# Nanobody substitutions against a DUF1878 family protein

The target is a DUF1878 family protein from Bacillaceae.

Target sequence: MDSLEKRLATLEYYHTLMLQMIEPNRFPFYHLVMERGLTREEIEELYAICDELTYLHEEQKAQGLVIFTDLLTQFAGQLNEKLEIVETVQALSKQGLYKSLMNDFIALM

Starting nanobody, numbered sequentially along the chain: QLQLVESGGGLVQAGGSMRLSCAASRNVDFFRSGWHRQAPGKQRELVAKIYGKYIKYADSVKGRFTISRDNTKNTVYLQMNSLKVEDTAVYYCAALDLINFDRYWGQGTQVTVSS

Co-folded model of the target and the binder:
């Protein structure tokens, strides 16, 4: 009985077809996490890290800070090992995810 | 620039315990530390990592392995309890420089778990 396996193979094929229909540069973060094989849980952990750092980023900006090396260090220390730091920051920024935080990280790179 | 030297590996019976050490050649205050392993014919996989209070384990070792770091000795430890034959691998110490993002690896230490 391999009905479930056949359905999975069909969905994986459709997934491949859908990826061919989109330009890679429009969704660089989604392409990156799929290419590196991150699970939903791992992606949600990344978002939780970025959410917390965004909160701290807004607090520090309100205090007059303009350089955020400590936040980049925290991001790098917690980032999933499947991902490279610079590549991930660039992908998030280009896709418009956490853009203010990621642009300030890019300025440190 | 940074050298990592693993020690403590060897042969142990299933159900036994072993402690690995990774000595760093200099201060690692701004590094994320970790242990990876590679069994014959498999890809290297994360076992545990530590950055300040943030600790993460692979699901296969949760509850059995404990990572810790002694910054005064520039040393990272992996305590391995309730060892299984499946834990047989070369264990590598890893460090990620959190300032420039360079990665460093030790030479590895063999852990063999016999039934």
């Amino acid at each position: 009985m391999d009905s479930l396996e056949k359905r999975l193979a069909t969905l994986e094929y459709y997934h491949t077809l859908m990826l061919q229909m989109i330009e890679p540069n429009r969704f660089p973060f989604y392409h990156l996490v799929m290419e590196r094989g991150l699970t939903r849980e791992e992606i949600e952990e990344l978002y939780a890290i970025c959410d917390e750092l965004t909160y701290l980023h807004e607090e520090q900006k309100a205090q007059g800070l303009v350089i955020f090396t400590d936040l980049l260090t925290q991001f790098a220390g917690q980032l999933n090992e499947k991902l490279e730091i610079v590549e991930t920051v660039q992908a998030l920024s280009k896709q418009g995810l956490y853009k203010s935080l990621m642009n300030d990280f890019i300025a440190l790179m | 620039q940074l050298q990592l030297v693993e020690s403590g590996g060897g042969l142990v019976q299933a159900g036994g315990s072993m402690r690995l050490s990774c000595a760093a050649s200099r201060n690692v205050d701004f590094f994320r530390s970790g242990w990876h392993r590679q069994a014959p014919g498999k890809q290297r996989e994360l076992v545990a990592k530590i950055y300040g209070k943030y600790i993460k384990y692979a699901d296969s070792v949760k509850g059995r392995f404990t990572i810790s770091r002694d910054n005064t000795k520039n040393t990272v430890y992996l305590q391995m309890n309730s060892l299984k034959v499946e834990d047989t691998a070369v264990y590598y110490c890893a460090a990620l420089d959190l300032i420039n993002f360079d990665r460093y690896w030790g030479q590895g230490t063999q852990v063999t778990v016999s039934s």

All structures and binding outcomes here are computed, not measured.

## L98F and F101T

In the nanobody's CDR3, Leu98 rests on target Thr73, Ala76 and Gly77, while Phe101 touches target Leu72, Ala76, Ile85, Val86 and Met109. Together, L98F and F101T are predicted to weaken binding greatly. No reliable complex emerges, so crowding at 98 and lost packing at 101 are only possible explanations.

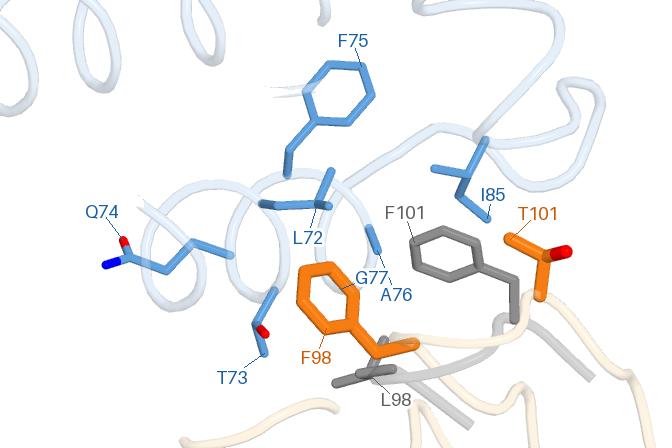
L98F and F101T overlaid on the parent pose near target Leu72, Ala76 and Ile85, with old side chains gray, new ones orange and target residues blue. These views use one predicted model apiece and draw its polar contacts as dashes; the text follows the consensus of the predictions, so the two can differ.

## Y51R and Y54L

In CDR2, Tyr51 lies against target Gln74 and Gly77, and Tyr54 against target Gln78. In this mutant, predicted recognition is far poorer than in the parent sequence. Its placement is uncertain, perhaps because two flat rings no longer cover the target helix.

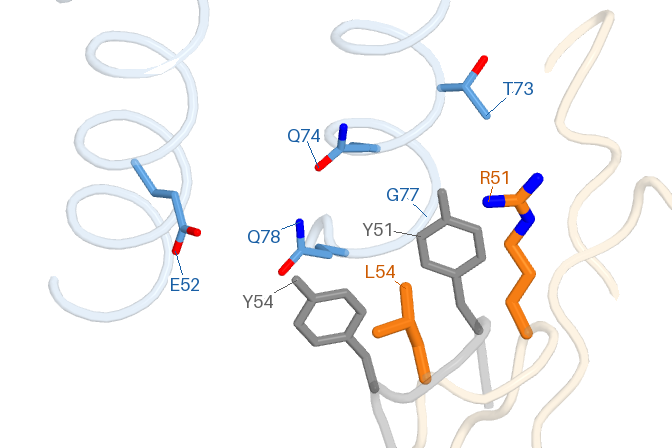
Y51R and Y54L near target Gln74, Gly77 and Gln78.

## Y54D and K56N

These substitutions replace Tyr54, beside target Gln78, and its CDR2 neighbor Lys56, which forms a salt bridge with target Glu45. The mutant is predicted to be a much worse binder. Its contacts are unresolved, but removing a positive charge and adding a negative one plausibly suits this acidic neighborhood poorly.

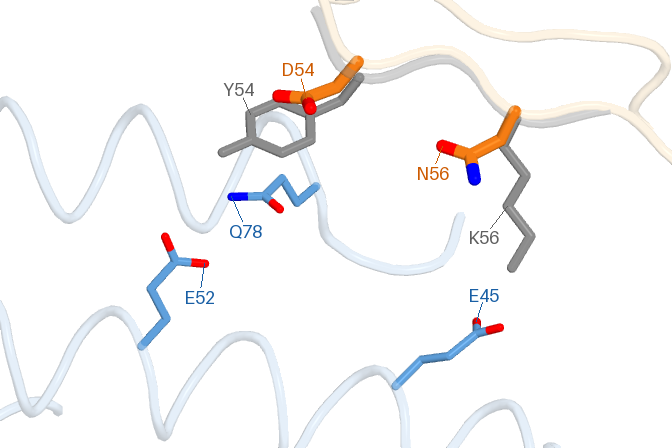
Y54D and K56N overlaid on the parent pose near target Glu45, Glu52 and Gln78.

## Y54F and L96F

Tyr54 touches target Gln78, and Leu96 in CDR3 touches target Ile85. With Y54F and L96F, modelled binding weakens sharply. No dependable pose shows whether the missing hydroxyl at 54 or the extra bulk at 96 is responsible.

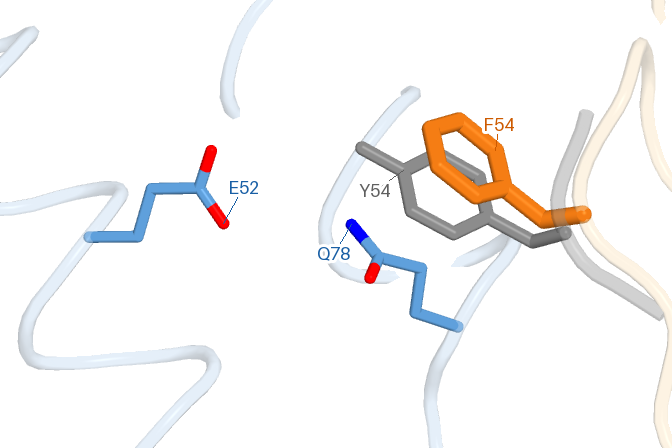
Y54F overlaid on the parent pose near target Glu52 and Gln78.

## L98V and F101L

Leu98 and Phe101 both meet target Ala76, and here each becomes a smaller hydrophobic residue. With both substitutions applied, binding is expected to be greatly reduced. The nanobody cannot be placed reliably, suggesting that shape matters here as well as hydrophobicity.

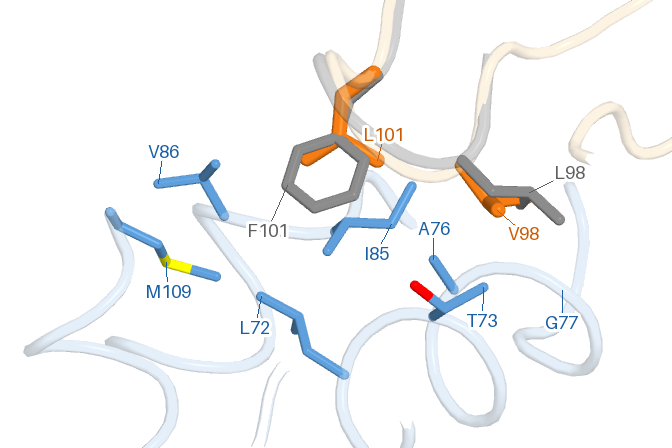
L98V and F101L overlaid on the parent pose near target Leu72, Ala76 and Ile85.

## F101N

Phe101, seated on the target's hydrophobic patch around Leu72 and Ile85, now changes alone. Relative to the parent sequence, predicted binding deteriorates severely. No clear binding mode remains, probably because small, polar asparagine cannot cover that patch as a ring does.

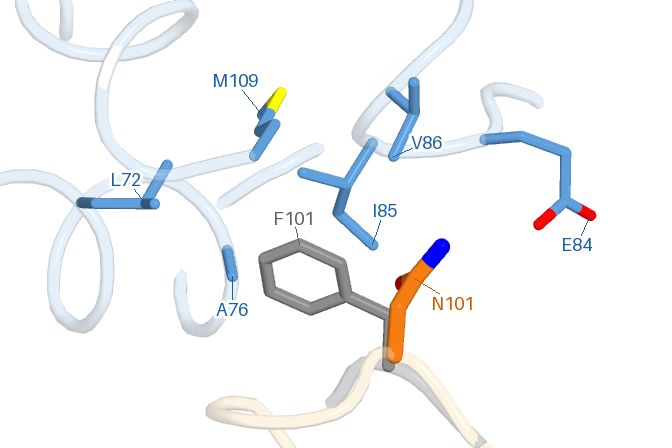
F101N overlaid on the parent pose near target Leu72, Ile85, Val86 and Met109.

## S33M and D102E

Neither Ser33 in CDR1 nor Asp102 in CDR3 touches the target consistently. The pair S33M and D102E is predicted to strengthen binding, and both join the parent sequence. The new residues make no lasting contacts either, leaving the gain unexplained. One or both might help support the binding loops.

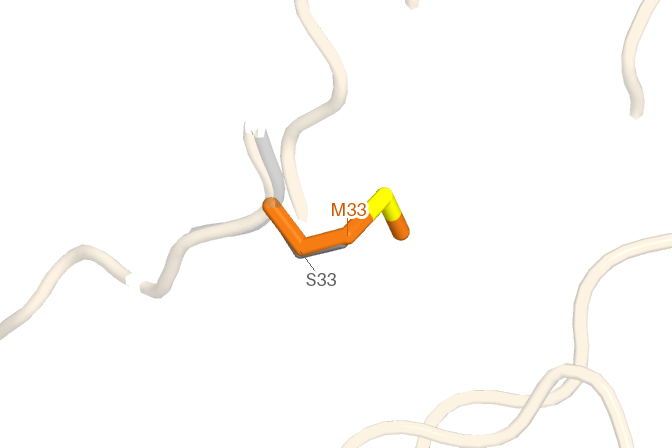
S33M, with no target residue close enough to draw.

## K56Y

Lys56 pairs its positive charge with target Glu45. In the K56Y mutant, computed recognition is far poorer than in the parent sequence. The complex is poorly defined, but neutral tyrosine cannot form a salt bridge, a likely cost shared with the earlier asparagine.

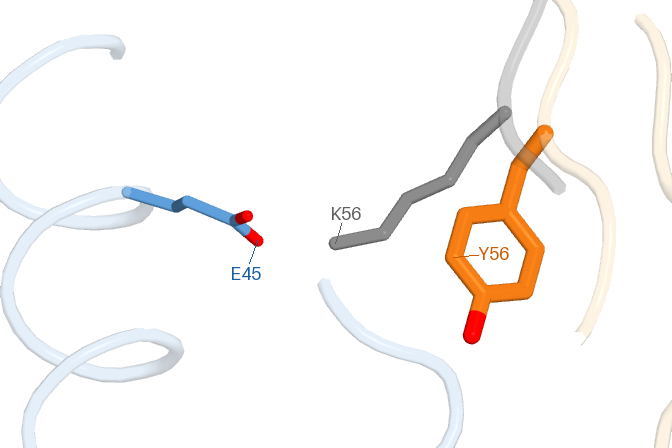
K56Y beside target Glu45.

## K49R

Lys49 in CDR2 hydrogen-bonds to the backbone of target Leu79 and forms a salt bridge with target Glu81. K49R is predicted to make a better binder and is carried forward.

Arg49 keeps the salt bridge, hydrogen-bonds to the target backbone at Gly77 and Gln78, and lies against Gln78 and Glu81. The nanobody's Arg32 also gains a salt bridge to target Glu81. Arginine's broad guanidinium group probably helps by reaching several acceptors where the target helix ends.

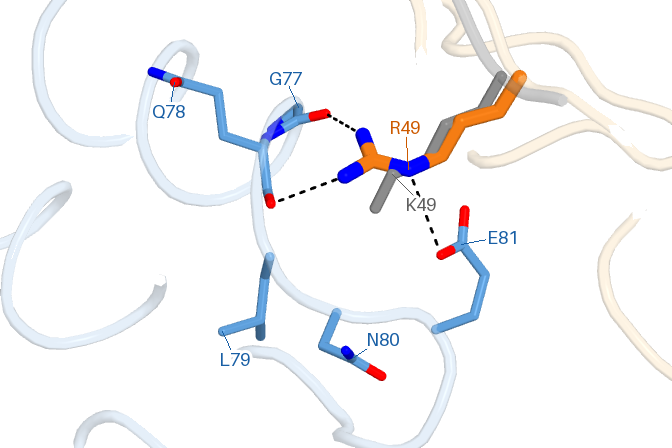
K49R near target Gly77, Gln78, Leu79 and Glu81.

## R103I

Arg103 in CDR3 makes a salt bridge with target Glu84 and a hydrogen bond to the backbone of target Leu83. With R103I, predicted binding weakens. Ile103 has no persistent target contact, and losing those polar links is the likely cause. Elsewhere, Arg32 loses its hydrogen bond to target Gly77, and Tyr51 its contact with target Gln74.

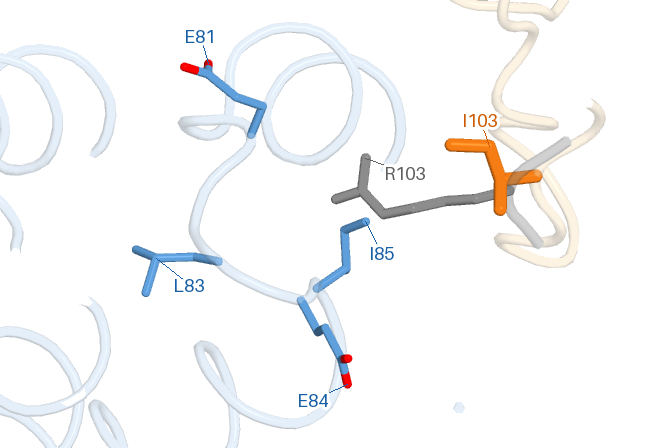
R103I near target Leu83 and Glu84.

## Y54D and L98R

Tyr54 meets target Gln78, while Leu98 covers Thr73, Ala76 and Gly77 on the same target helix. With Y54D and L98R applied, binding is expected to fall steeply. No convincing pose results, possibly because charged groups are costly to bury against this helix.

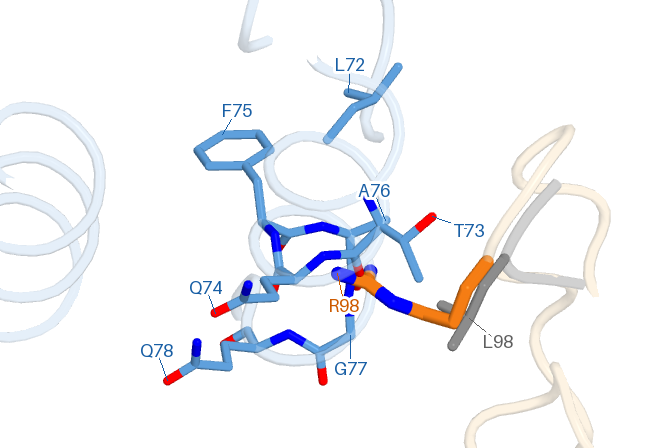
L98R overlaid on the parent pose near target Thr73, Ala76 and Gly77.

## L96V and F101R

Leu96 and Phe101 share target Ile85, with the ring also reaching Leu72, Ala76 and Val86. Compared with the parent sequence, this mutant's predicted binding deteriorates sharply. Its geometry is uncertain. Arginine seems ill suited to the hydrophobic patch, though the shorter valine may contribute.

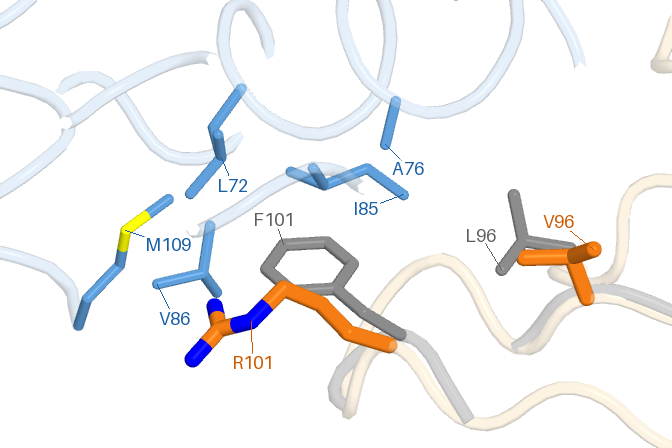
L96V and F101R overlaid on the parent pose near target Leu72, Ile85 and Val86.

## Y54L and R103Y

Tyr54 leans on target Gln78, and Arg103 links to target Leu83 and Glu84. Y54L with R103Y is predicted to weaken binding greatly. New contacts cannot be assigned, but the lost ring at 54 may compound the lost charge at 103.

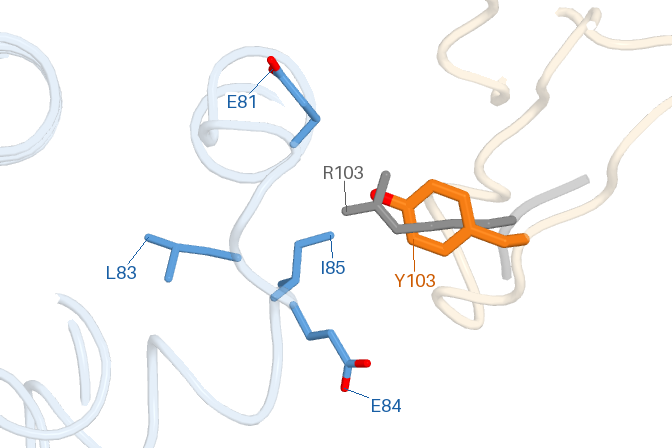
R103Y near target Leu83 and Glu84.

## R103K

Arg103, the partner of target Leu83 and Glu84, now becomes lysine. In this mutant, predicted recognition about equals that of the parent sequence, which keeps arginine. Lys103 retains the salt bridge but loses the backbone hydrogen bond. Set beside R103I, this suggests that charge is what matters most here.

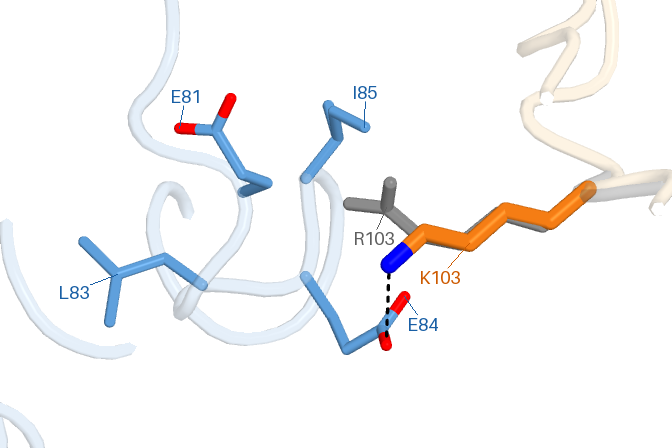
R103K near target Leu83 and Glu84.

## R32M and F101W

Arg32 in CDR1 hydrogen-bonds to the target backbone at Gly77 and Leu79 and pairs with Glu81, while Phe101 covers the hydrophobic patch. R32M with F101W is predicted to make a far worse binder. There is no trustworthy pose to inspect. Methionine cannot reproduce arginine's polar bonds and tryptophan may be too large, so either could be responsible.

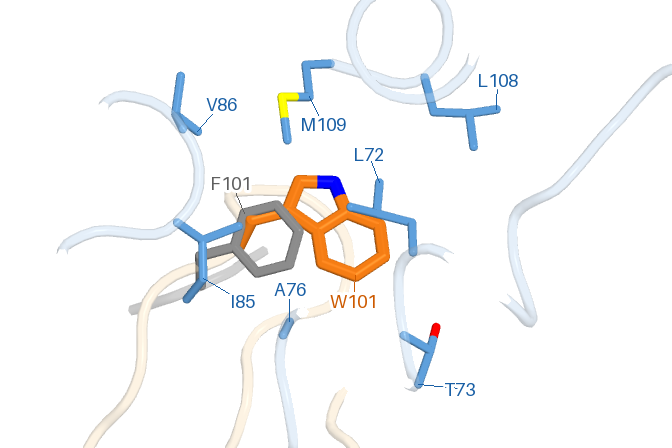
F101W near target Leu72, Ala76, Ile85 and Val86.

## V28I and F30N

Val28 and Phe30 sit in CDR1 without sustained target contact. With V28I and F30N, predicted binding improves, and both enter the parent sequence. Neither new residue engages the target steadily, and Arg49 stops packing against target Glu81, so the contacts do not explain the gain. An effect on loop shape is possible.

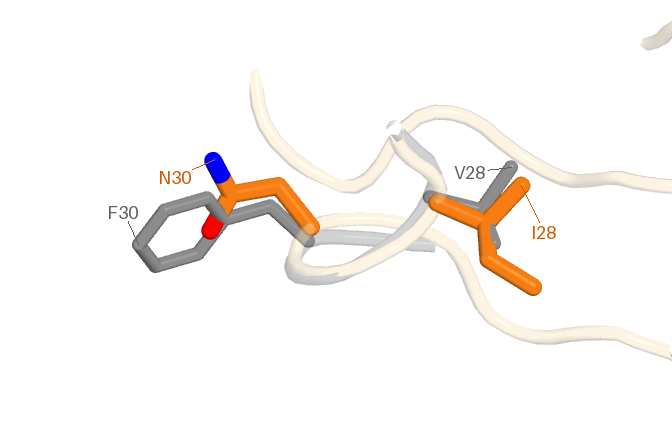
V28I and F30N, with no target residue close enough to draw.

## Y51F

Tyr51 now lies across target Thr73, Gln74, Gly77 and Gln78. With Y51F applied, binding is expected to be roughly maintained, and the parent sequence keeps tyrosine. Phe51 touches the same residues, suggesting that the ring does the work and the hydroxyl adds little.

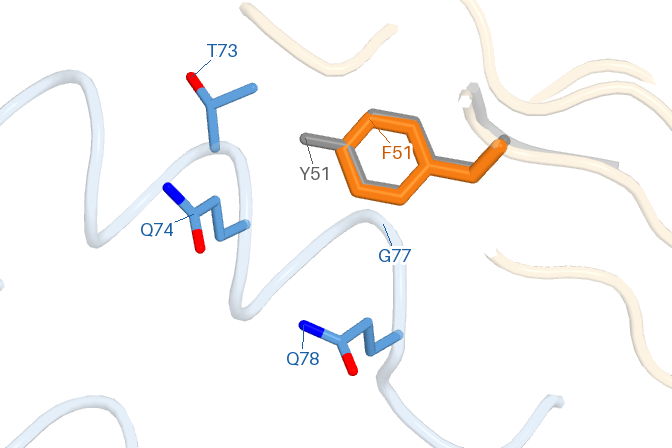
Y51F near target Thr73, Gln74, Gly77 and Gln78.

## What this target wants from a binder

The best design carries V28I, F30N, S33M, K49R and D102E. It is predicted to bind far better than the start, with moderate confidence in its modelled interface.

Final sequence: QLQLVESGGGLVQAGGSMRLSCAASRNIDNFRMGWHRQAPGKQRELVARIYGKYIKYADSVKGRFTISRDNTKNTVYLQMNSLKVEDTAVYYCAALDLINFERYWGQGTQVTVSS

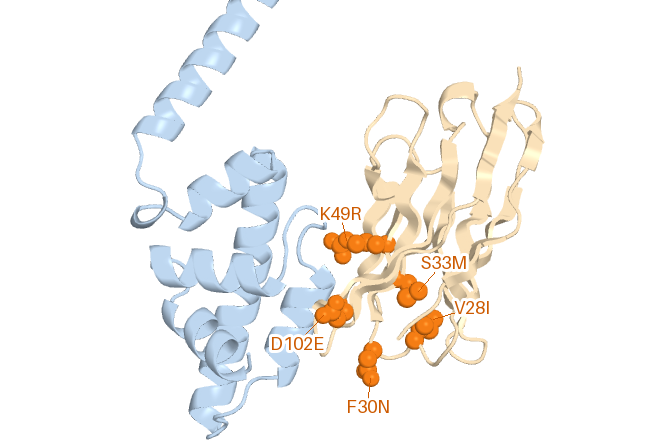
The final complex, with the target pale blue, the nanobody pale orange and side chains that differ from the start as orange spheres.

The predictions favor a hydrophobic contact at nanobody position 101, where phenylalanine covers target Leu72, Ala76, Ile85 and Val86. They also favor positive side chains: lysine at 56 for target Glu45, arginine or lysine at 103 for target Glu84, and arginine at 49 for the backbone at the target helix's end. At 51, either tyrosine or phenylalanine serves.

The nanobody's Arg32, Tyr54, Leu96 and Leu98 look worth keeping, although none is changed alone. The predictions argue against a polar residue at 101 and against removing the charge at 56 or 103. Paired substitutions that resize the CDR3 hydrophobic residues also fare badly, whereas loop positions without direct target contact offer room for predicted gains.